Q: The target is a polyketide cyclase from Pseudomonadota, with this sequence: MAKVSVKKVINATAHTVWEYVSNWGGTSEWIPGVGPVTVEGDGVGAIRSADLAPETGFPGRISERLESYDNQVMAFSYSVIGDSPIPITDYLASMSVEKLSNNTCEVTWESTWETELDESELIAAFEMLYSISLDNVAKATC

The starting minibinder is: LDEVVLDLAPDEPEGARLTIRLLRTNPPFQMFIYAAASADELSPESEEIAIRYLSRVSPPLGRFARRPGGLDIMRRLYEAAV

The predicted pose of the binder on its target:
Amino acid sequence: MAKVSVKKVINATAHTVWEYVSNWGGTSEWIPGVGPVTVEGDGVGAIRSADLAPETGFPGRISERLESYDNQVMAFSYSVIGDSPIPITDYLASMSVEKLSNNTCEVTWESTWETELDESELIAAFEMLYSISLDNVAKATC
Amino acid sequence: LDEVVLDLAPDEPEGARLTIRLLRTNPPFQMFIYAAASADELSPESEEIAIRYLSRVSPPLGRFARRPGGLDIMRRLYEAAV
């Protein structure tokens, strides 16, 4: 079982950052390589789908289901459903926002999954993707 | 396996012409380098991840990446890999 965990302190209010990352259909704005997002449903159980750009090395359409959402705790979890362009199984991820002060917060993005690929290489790829994406969140919310 | 030779600096103390094996069909490396190259500038956190990975791939590459401006090679690696 592979585990990825990336954290970033962002100089913005927890509320602002939470609303930005928890917008279920908004990932094309801040995750590199994610094309236009479509959403089916609303709330827990909603499915977002997008094409991954060929330049990512994993071209194809990925679909994700919102598994849990807690606006008070500022945390959500999601899974990949169906066939994945990234050859992973049992992908479960969470994002959470923790208030540190009136003007700072910490975002945590974690996942667990299995792969037939080289695990250490794919872990590094997810770490970079998560870290760059959180840099983009900081730029958009600061 | 496709290989690309990067001449990192002719004045490098180790005489650094590096052969970097860029696997044009290695999707995890491609995803890594695409993510890194998508940013105009890496945050300190993202720089640490990049340097750690590059050092594991090739210690001379990791040493070059720690130099001021050394991480500009991420875009060169991306262009060579794509």

All structures and outcomes here are computed predictions, with no experimental test behind them.

What does the replacement A50M do for the binder?

A: It is predicted to be advantageous, so this candidate becomes the reference, the design on which further replacements are made and judged. Position 50, in binder helix 4, only grazes target M128 as either alanine or methionine. Elsewhere, binder Y78 gains a hydrogen bond to the backbone of target E55, but the local contacts don't explain the improvement.

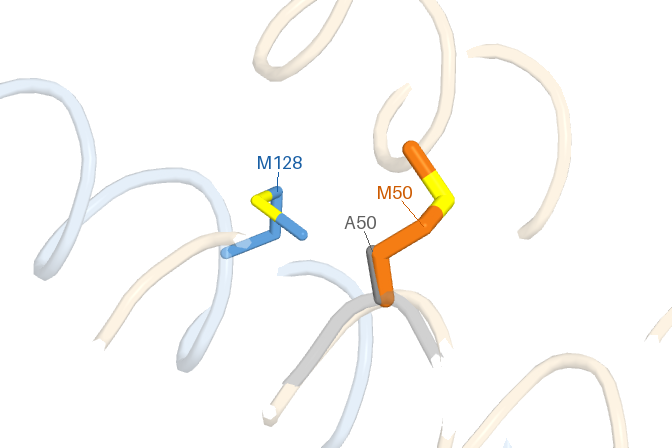
A50M is shown beside target M128, with the old side chain gray, the new one orange and the target blue. The close-ups each come from a single predicted structure, whose polar contacts are dashed; the text follows the consensus of the predictions, so the two can differ.

Q: With M50 in place, what about A35I in helix 3?

A: The modelled interaction gets weaker, so alanine stays. Alanine rests against target M128 and L129, and isoleucine also reaches target P32 and I132. However, binder M31 loses target F126, and binder Y34 loses target P32. The branched side chain may make its extra contacts at its neighbors' expense.

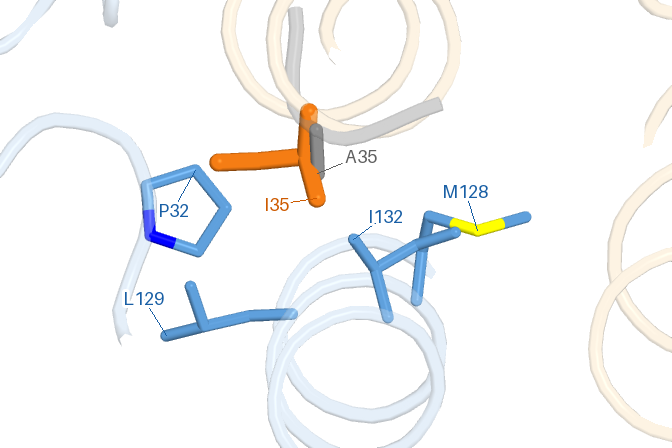
A35I is shown with target P32, M128, L129 and I132.

Q: How does N26D+Y34T fare?

A: It is inferior to the reference by the score. In a binder loop, N26 hydrogen-bonds to target E121, whereas aspartate puts one negative charge beside another. In helix 3, threonine contacts target E55 but gives up the tyrosine's contacts with target P32, G33 and T56. Either replacement could be responsible, and neither is kept.

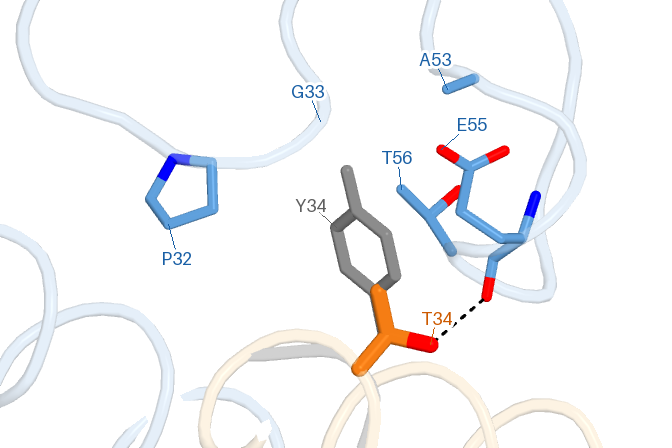
Y34T is shown with target P32, G33, A53, E55 and T56.

Q: And M31Y+F32W, both in helix 3?

A: This pair is predicted to be severely damaging. Tyrosine reaches target I86 and L129 and hydrogen-bonds to the backbone of target P32, but lacks methionine's contacts with target A125 and F126. Tryptophan loses target A124, while binder A35 and A36 come away from target M128. The larger rings may keep the helix from seating well, though their effects can't be separated.

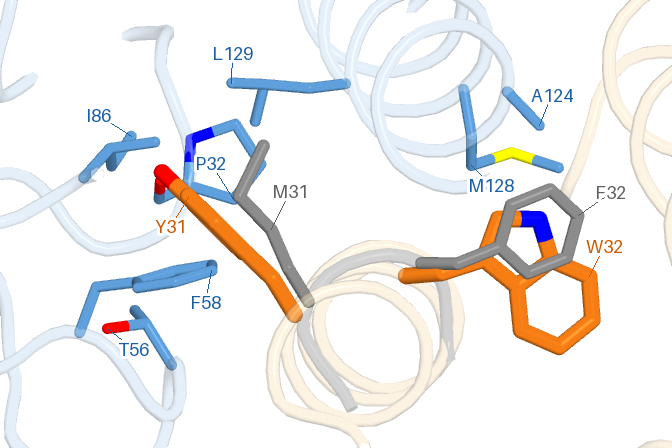
M31Y+F32W is shown among target P32, T56, F58, I86, A124, M128 and L129.

Q: What happens with L42D?

A: The modelled interaction gets much weaker. The leucine sits in a binder loop and only brushes target I132. With aspartate, the binder can't be placed reliably on the target, so there are no new contacts to interpret. A charge might be unwelcome near that nonpolar residue or might disturb the loop, but both ideas are guesses.

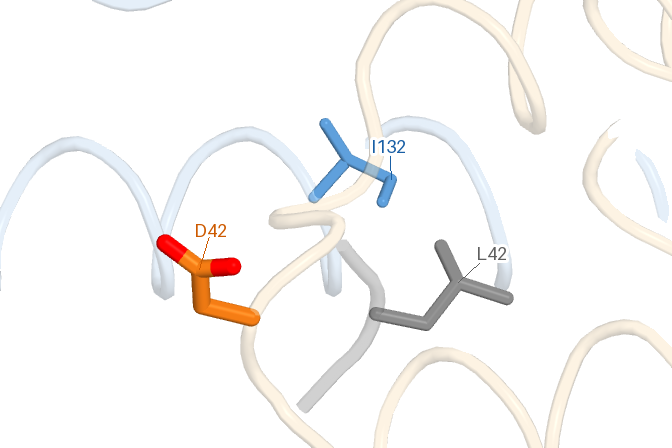
L42D is overlaid on the reference pose, near target I132.

Q: What does Y34N do?

A: By the score, it is far inferior. Asparagine still touches target E55 and T56, but loses target P32 and G33, including the hydrogen bond to the G33 backbone. Binder Q30 and Y78 also lose their hydrogen bonds to the backbone of target E55. The tyrosine ring probably spans this surface and steadies the polar contacts around it.

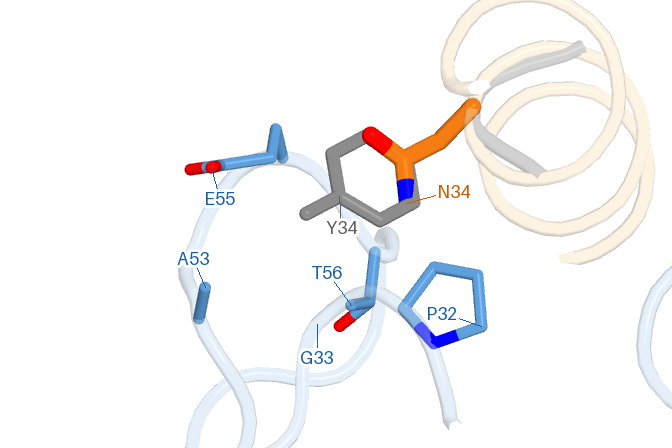
Y34N appears beside target P32, G33, A53, E55 and T56.

Q: How about I49F in helix 4?

A: It is predicted to be tolerated, with no clear gain, so the reference keeps isoleucine. Both side chains lie against target E127 and M128. The ring adds target A124, while binder R52 loses its salt bridge to target E127, so gains and losses may cancel.

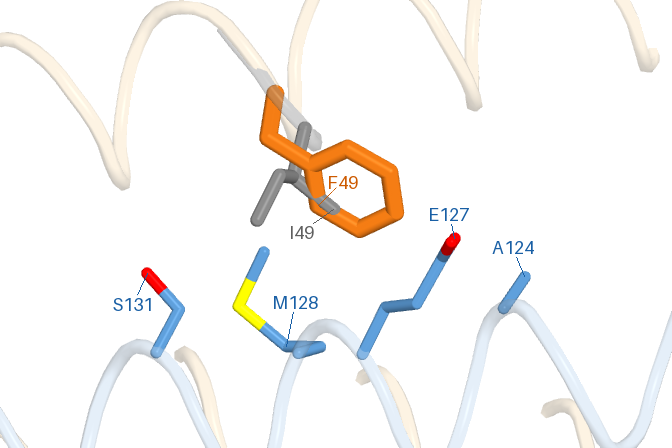
I49F is shown with target A124, E127, M128 and S131.

Q: What comes of M31F?

A: The modelled interaction weakens sharply. Phenylalanine retains methionine's contacts and adds others, including target I86 and L129. Yet binder P28 loses target F58, and binder Y78 loses its hydrogen bond to target E55. A rigid ring may fit these surroundings less easily than flexible methionine, even while touching more of the target.

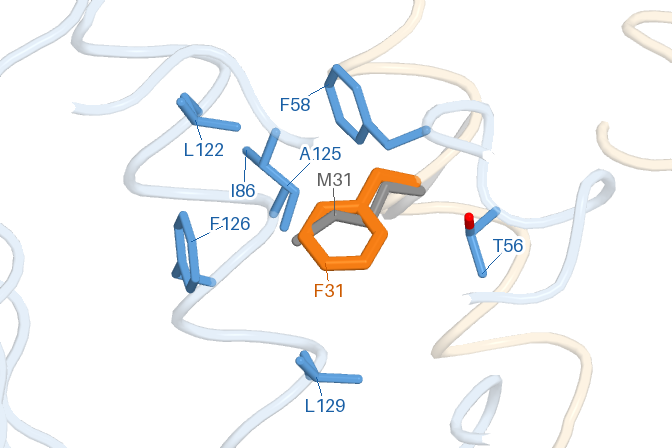
M31F is shown among target T56, F58, I86, L122, A125, F126 and L129.

Q: And next door in helix 3, Q30S?

A: That is predicted to be very damaging. Glutamine hydrogen-bonds to the backbone of target E55 and lies along target T56 and G57. Serine hardly reaches them, and binder Y34 and Y78 lose their hydrogen bonds to the target backbone too. Length seems to matter here as well as polarity.

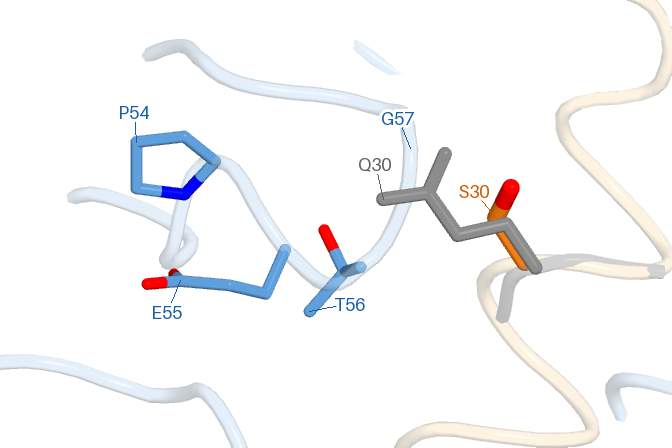
Q30S is shown with target P54, E55, T56 and G57.

Q: What is the outcome for G15A+Y78F?

A: The modelled interaction gets stronger, and both replacements join M50 in the new reference. Binder position 15 has no steady target contact before or after, though alanine may stabilize helix 2 better than glycine does. In helix 6, phenylalanine stays against target E55 without tyrosine's hydrogen bond. Target E121 also switches its hydrogen bond from binder N26 to binder Y53. Neither replacement can be credited alone.

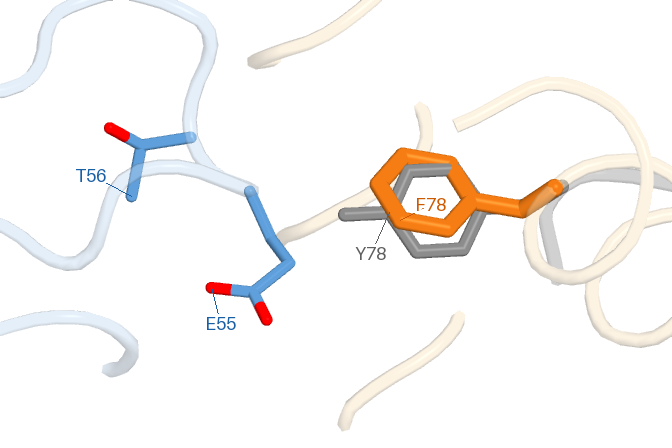
Y78F is shown beside target E55 and T56.

Q: Starting from that reference, what does F32K do?

A: It is predicted to be damaging and is dropped. Lysine keeps the ring's contacts with target A124, A125 and M128 and adds a salt bridge to target E121. But binder M31 loses target F126, and binder A36 loses target M128. This nonpolar patch probably suits phenylalanine better than a slender, charged chain.

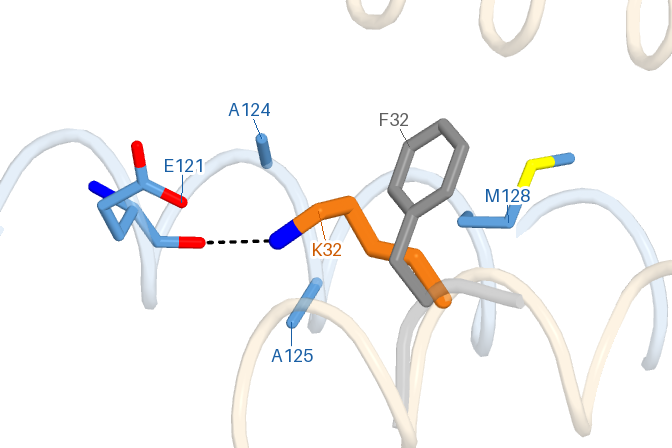
F32K is shown with target E121, A124, A125 and M128.

Q: How does P28A+M31F compare?

A: It is about level by the score, so the reference stands. In helix 3, alanine keeps target E121 and L122 but gives up proline's contacts with target F58 and L117. Phenylalanine gains target I86 and loses target F126. Since M31F alone is so costly in the predictions, alanine may give the ring room to settle. The reference also differs between the two candidates, so that reading is uncertain.

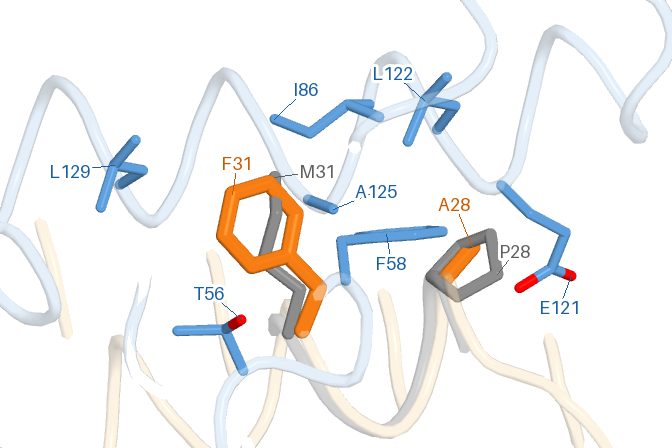
P28A+M31F is shown among target T56, F58, I86, E121, L122, A125 and L129.

Q: What about A35D?

A: The modelled interaction is essentially unchanged, and alanine remains. Aspartate keeps target L129 and loses target M128, while binder M31 trades target F126 for L129. The contacts don't explain why a charge is accepted beside these nonpolar residues, but the contrast with isoleucine suggests that shape matters more than polarity here.

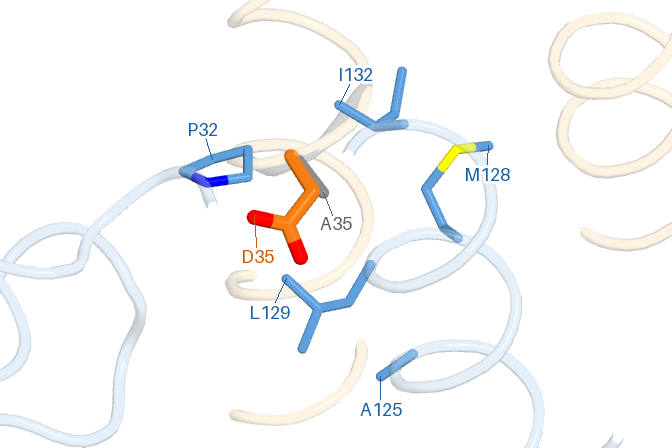
A35D is shown with target P32, A125, M128, L129 and I132.

Q: And M31R?

A: This candidate is far inferior by the score. Arginine retains only target F58, losing target A125 and F126 along with the backbone-to-backbone hydrogen bond to target T56. Burying a charge without a partner is costly, which probably makes arginine a poor occupant of this hydrophobic pocket.

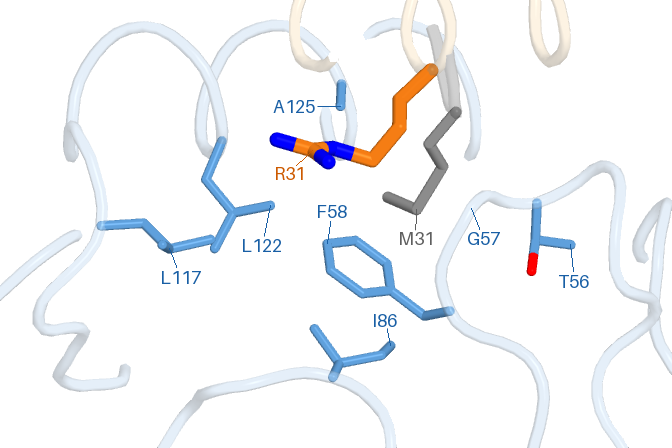
M31R is shown among target T56, G57, F58, I86, L117, L122 and A125.

Q: In helix 4, what does S46H+I49V do?

A: It weakens the modelled interaction. Serine hydrogen-bonds to target S131 and D135, whereas histidine keeps the S131 bond and leans on target I132. Valine holds target M128 but not E127. Binder S43 also loses its hydrogen bond to target D135, and binder E45 its salt bridge to target K8. The thinner polar network is a plausible cause, though neither replacement is isolated.

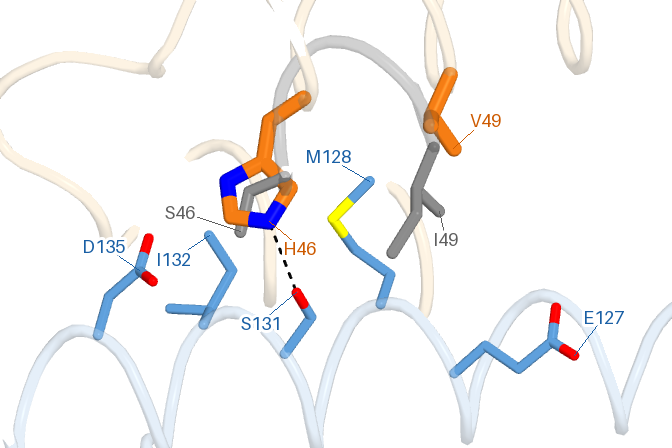
S46H+I49V is shown with target E127, M128, S131, I132 and D135.

Q: How does P28L turn out?

A: Leucine is predicted to be tolerated, but isn't carried forward. Like proline, it touches target F58, L117, E121 and L122, and binder M31 picks up target I86. Either nonpolar side chain appears able to cover this patch.

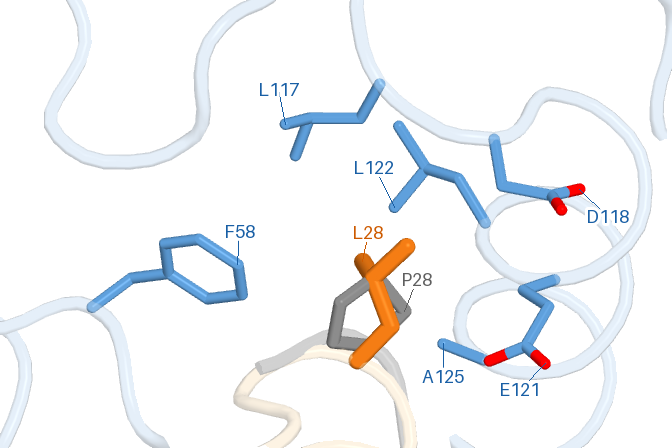
P28L is shown with target F58, L117, D118, E121, L122 and A125.

Q: What about V82K, at the binder's C terminus?

A: The modelled interaction hardly changes, so valine stays. Its contact with target E55 becomes a salt bridge with lysine. At a chain end, mobility and competition from water may leave such a pairing with little net value.

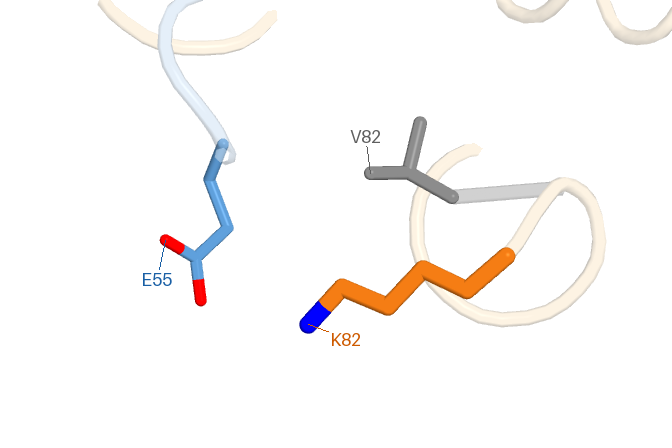
V82K is shown beside target E55.

Q: And E45P+V82T?

A: The pair is comparable to the reference by the score and isn't adopted. In helix 4, proline just skims target S131, removing both the glutamate's salt bridge to target K8 and its proximity to the like-charged target D135. Those effects may offset each other. Threonine, unlike valine, makes no lasting target contact.

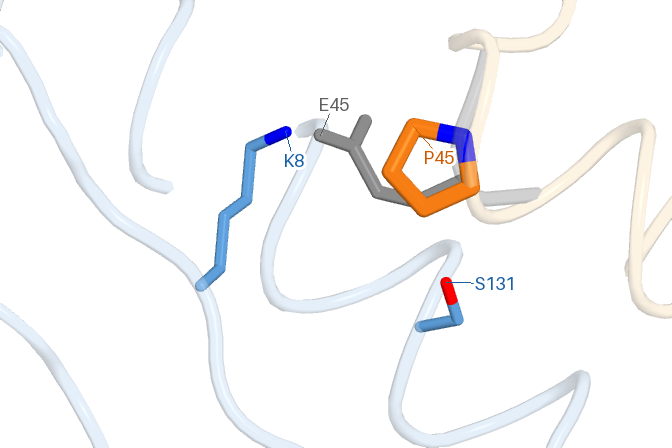
E45P is shown with target K8 and S131.

Q: What does Q30N+M50V give?

A: It is predicted to be damaging. Asparagine, one carbon shorter than glutamine, keeps target G57 but loses target T56 and the hydrogen bond to the backbone of target E55. Valine makes fuller contact with target M128 than methionine does. Lost reach at binder position 30 would agree with Q30S, but removing the favorable methionine may contribute too.

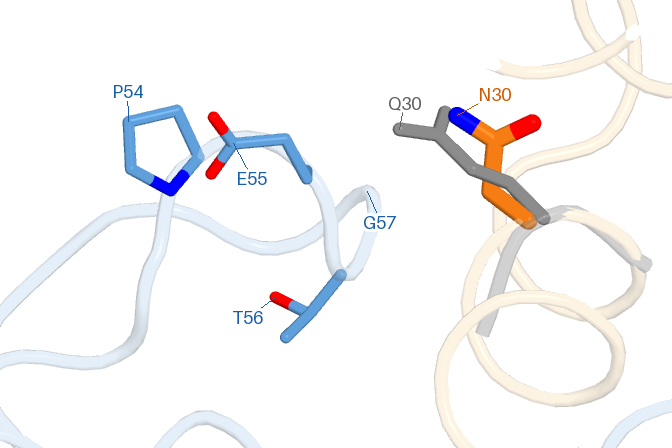
Q30N appears beside target P54, E55, T56 and G57.

Q: Which design is best overall?

A: The one carrying G15A+A50M+Y78F. It is far superior to the start by the score, and its interface is predicted with confidence. Its sequence is: LDEVVLDLAPDEPEAARLTIRLLRTNPPFQMFIYAAASADELSPESEEIMIRYLSRVSPPLGRFARRPGGLDIMRRLFEAAV

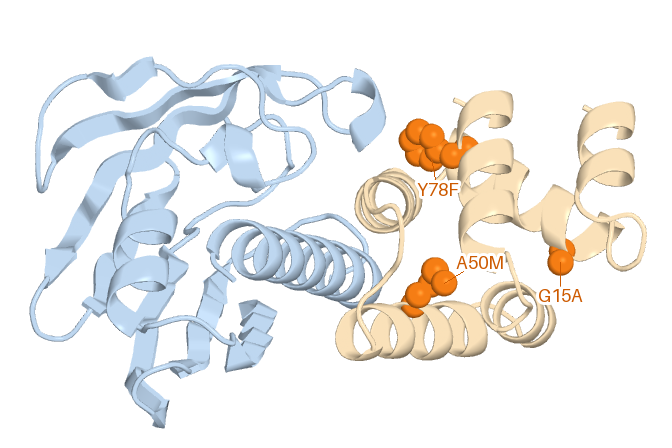
The whole complex is shown with the target pale blue, the binder pale orange and the side chains from G15A+A50M+Y78F as orange spheres.

Q: So what does this target want from a binder?

A: The predictions favor keeping the center of binder helix 3 intact. That means flexible, nonpolar M31 against target F58, A125 and F126, and aromatic F32 over target A124, A125 and M128. Binder Q30 supplies a polar side chain long enough to reach the backbone of target E55, and binder Y34 a ring spanning target P32, G33, E55 and T56. Binder position 28 accepts proline or leucine, and position 35 alanine or aspartate.

In helix 4, they favor a hydrophobic residue, isoleucine or phenylalanine, at position 49, and methionine over alanine at 50. The hydrogen bonds from binder S43 and S46 to target D135 also look worth preserving, though that evidence comes from a paired replacement. The predicted gains arise at the edge of the interface or away from it, with binder A15 and F78 supported only together.

On the binder, the predictions argue against arginine at 31, lysine at 32, aspartate at 42, isoleucine at 35, shorter side chains at 30 or 34, and a ring at 31 while proline occupies 28. An extra contact or salt bridge does not by itself strengthen the modelled interaction, particularly when neighboring residues lose their hold.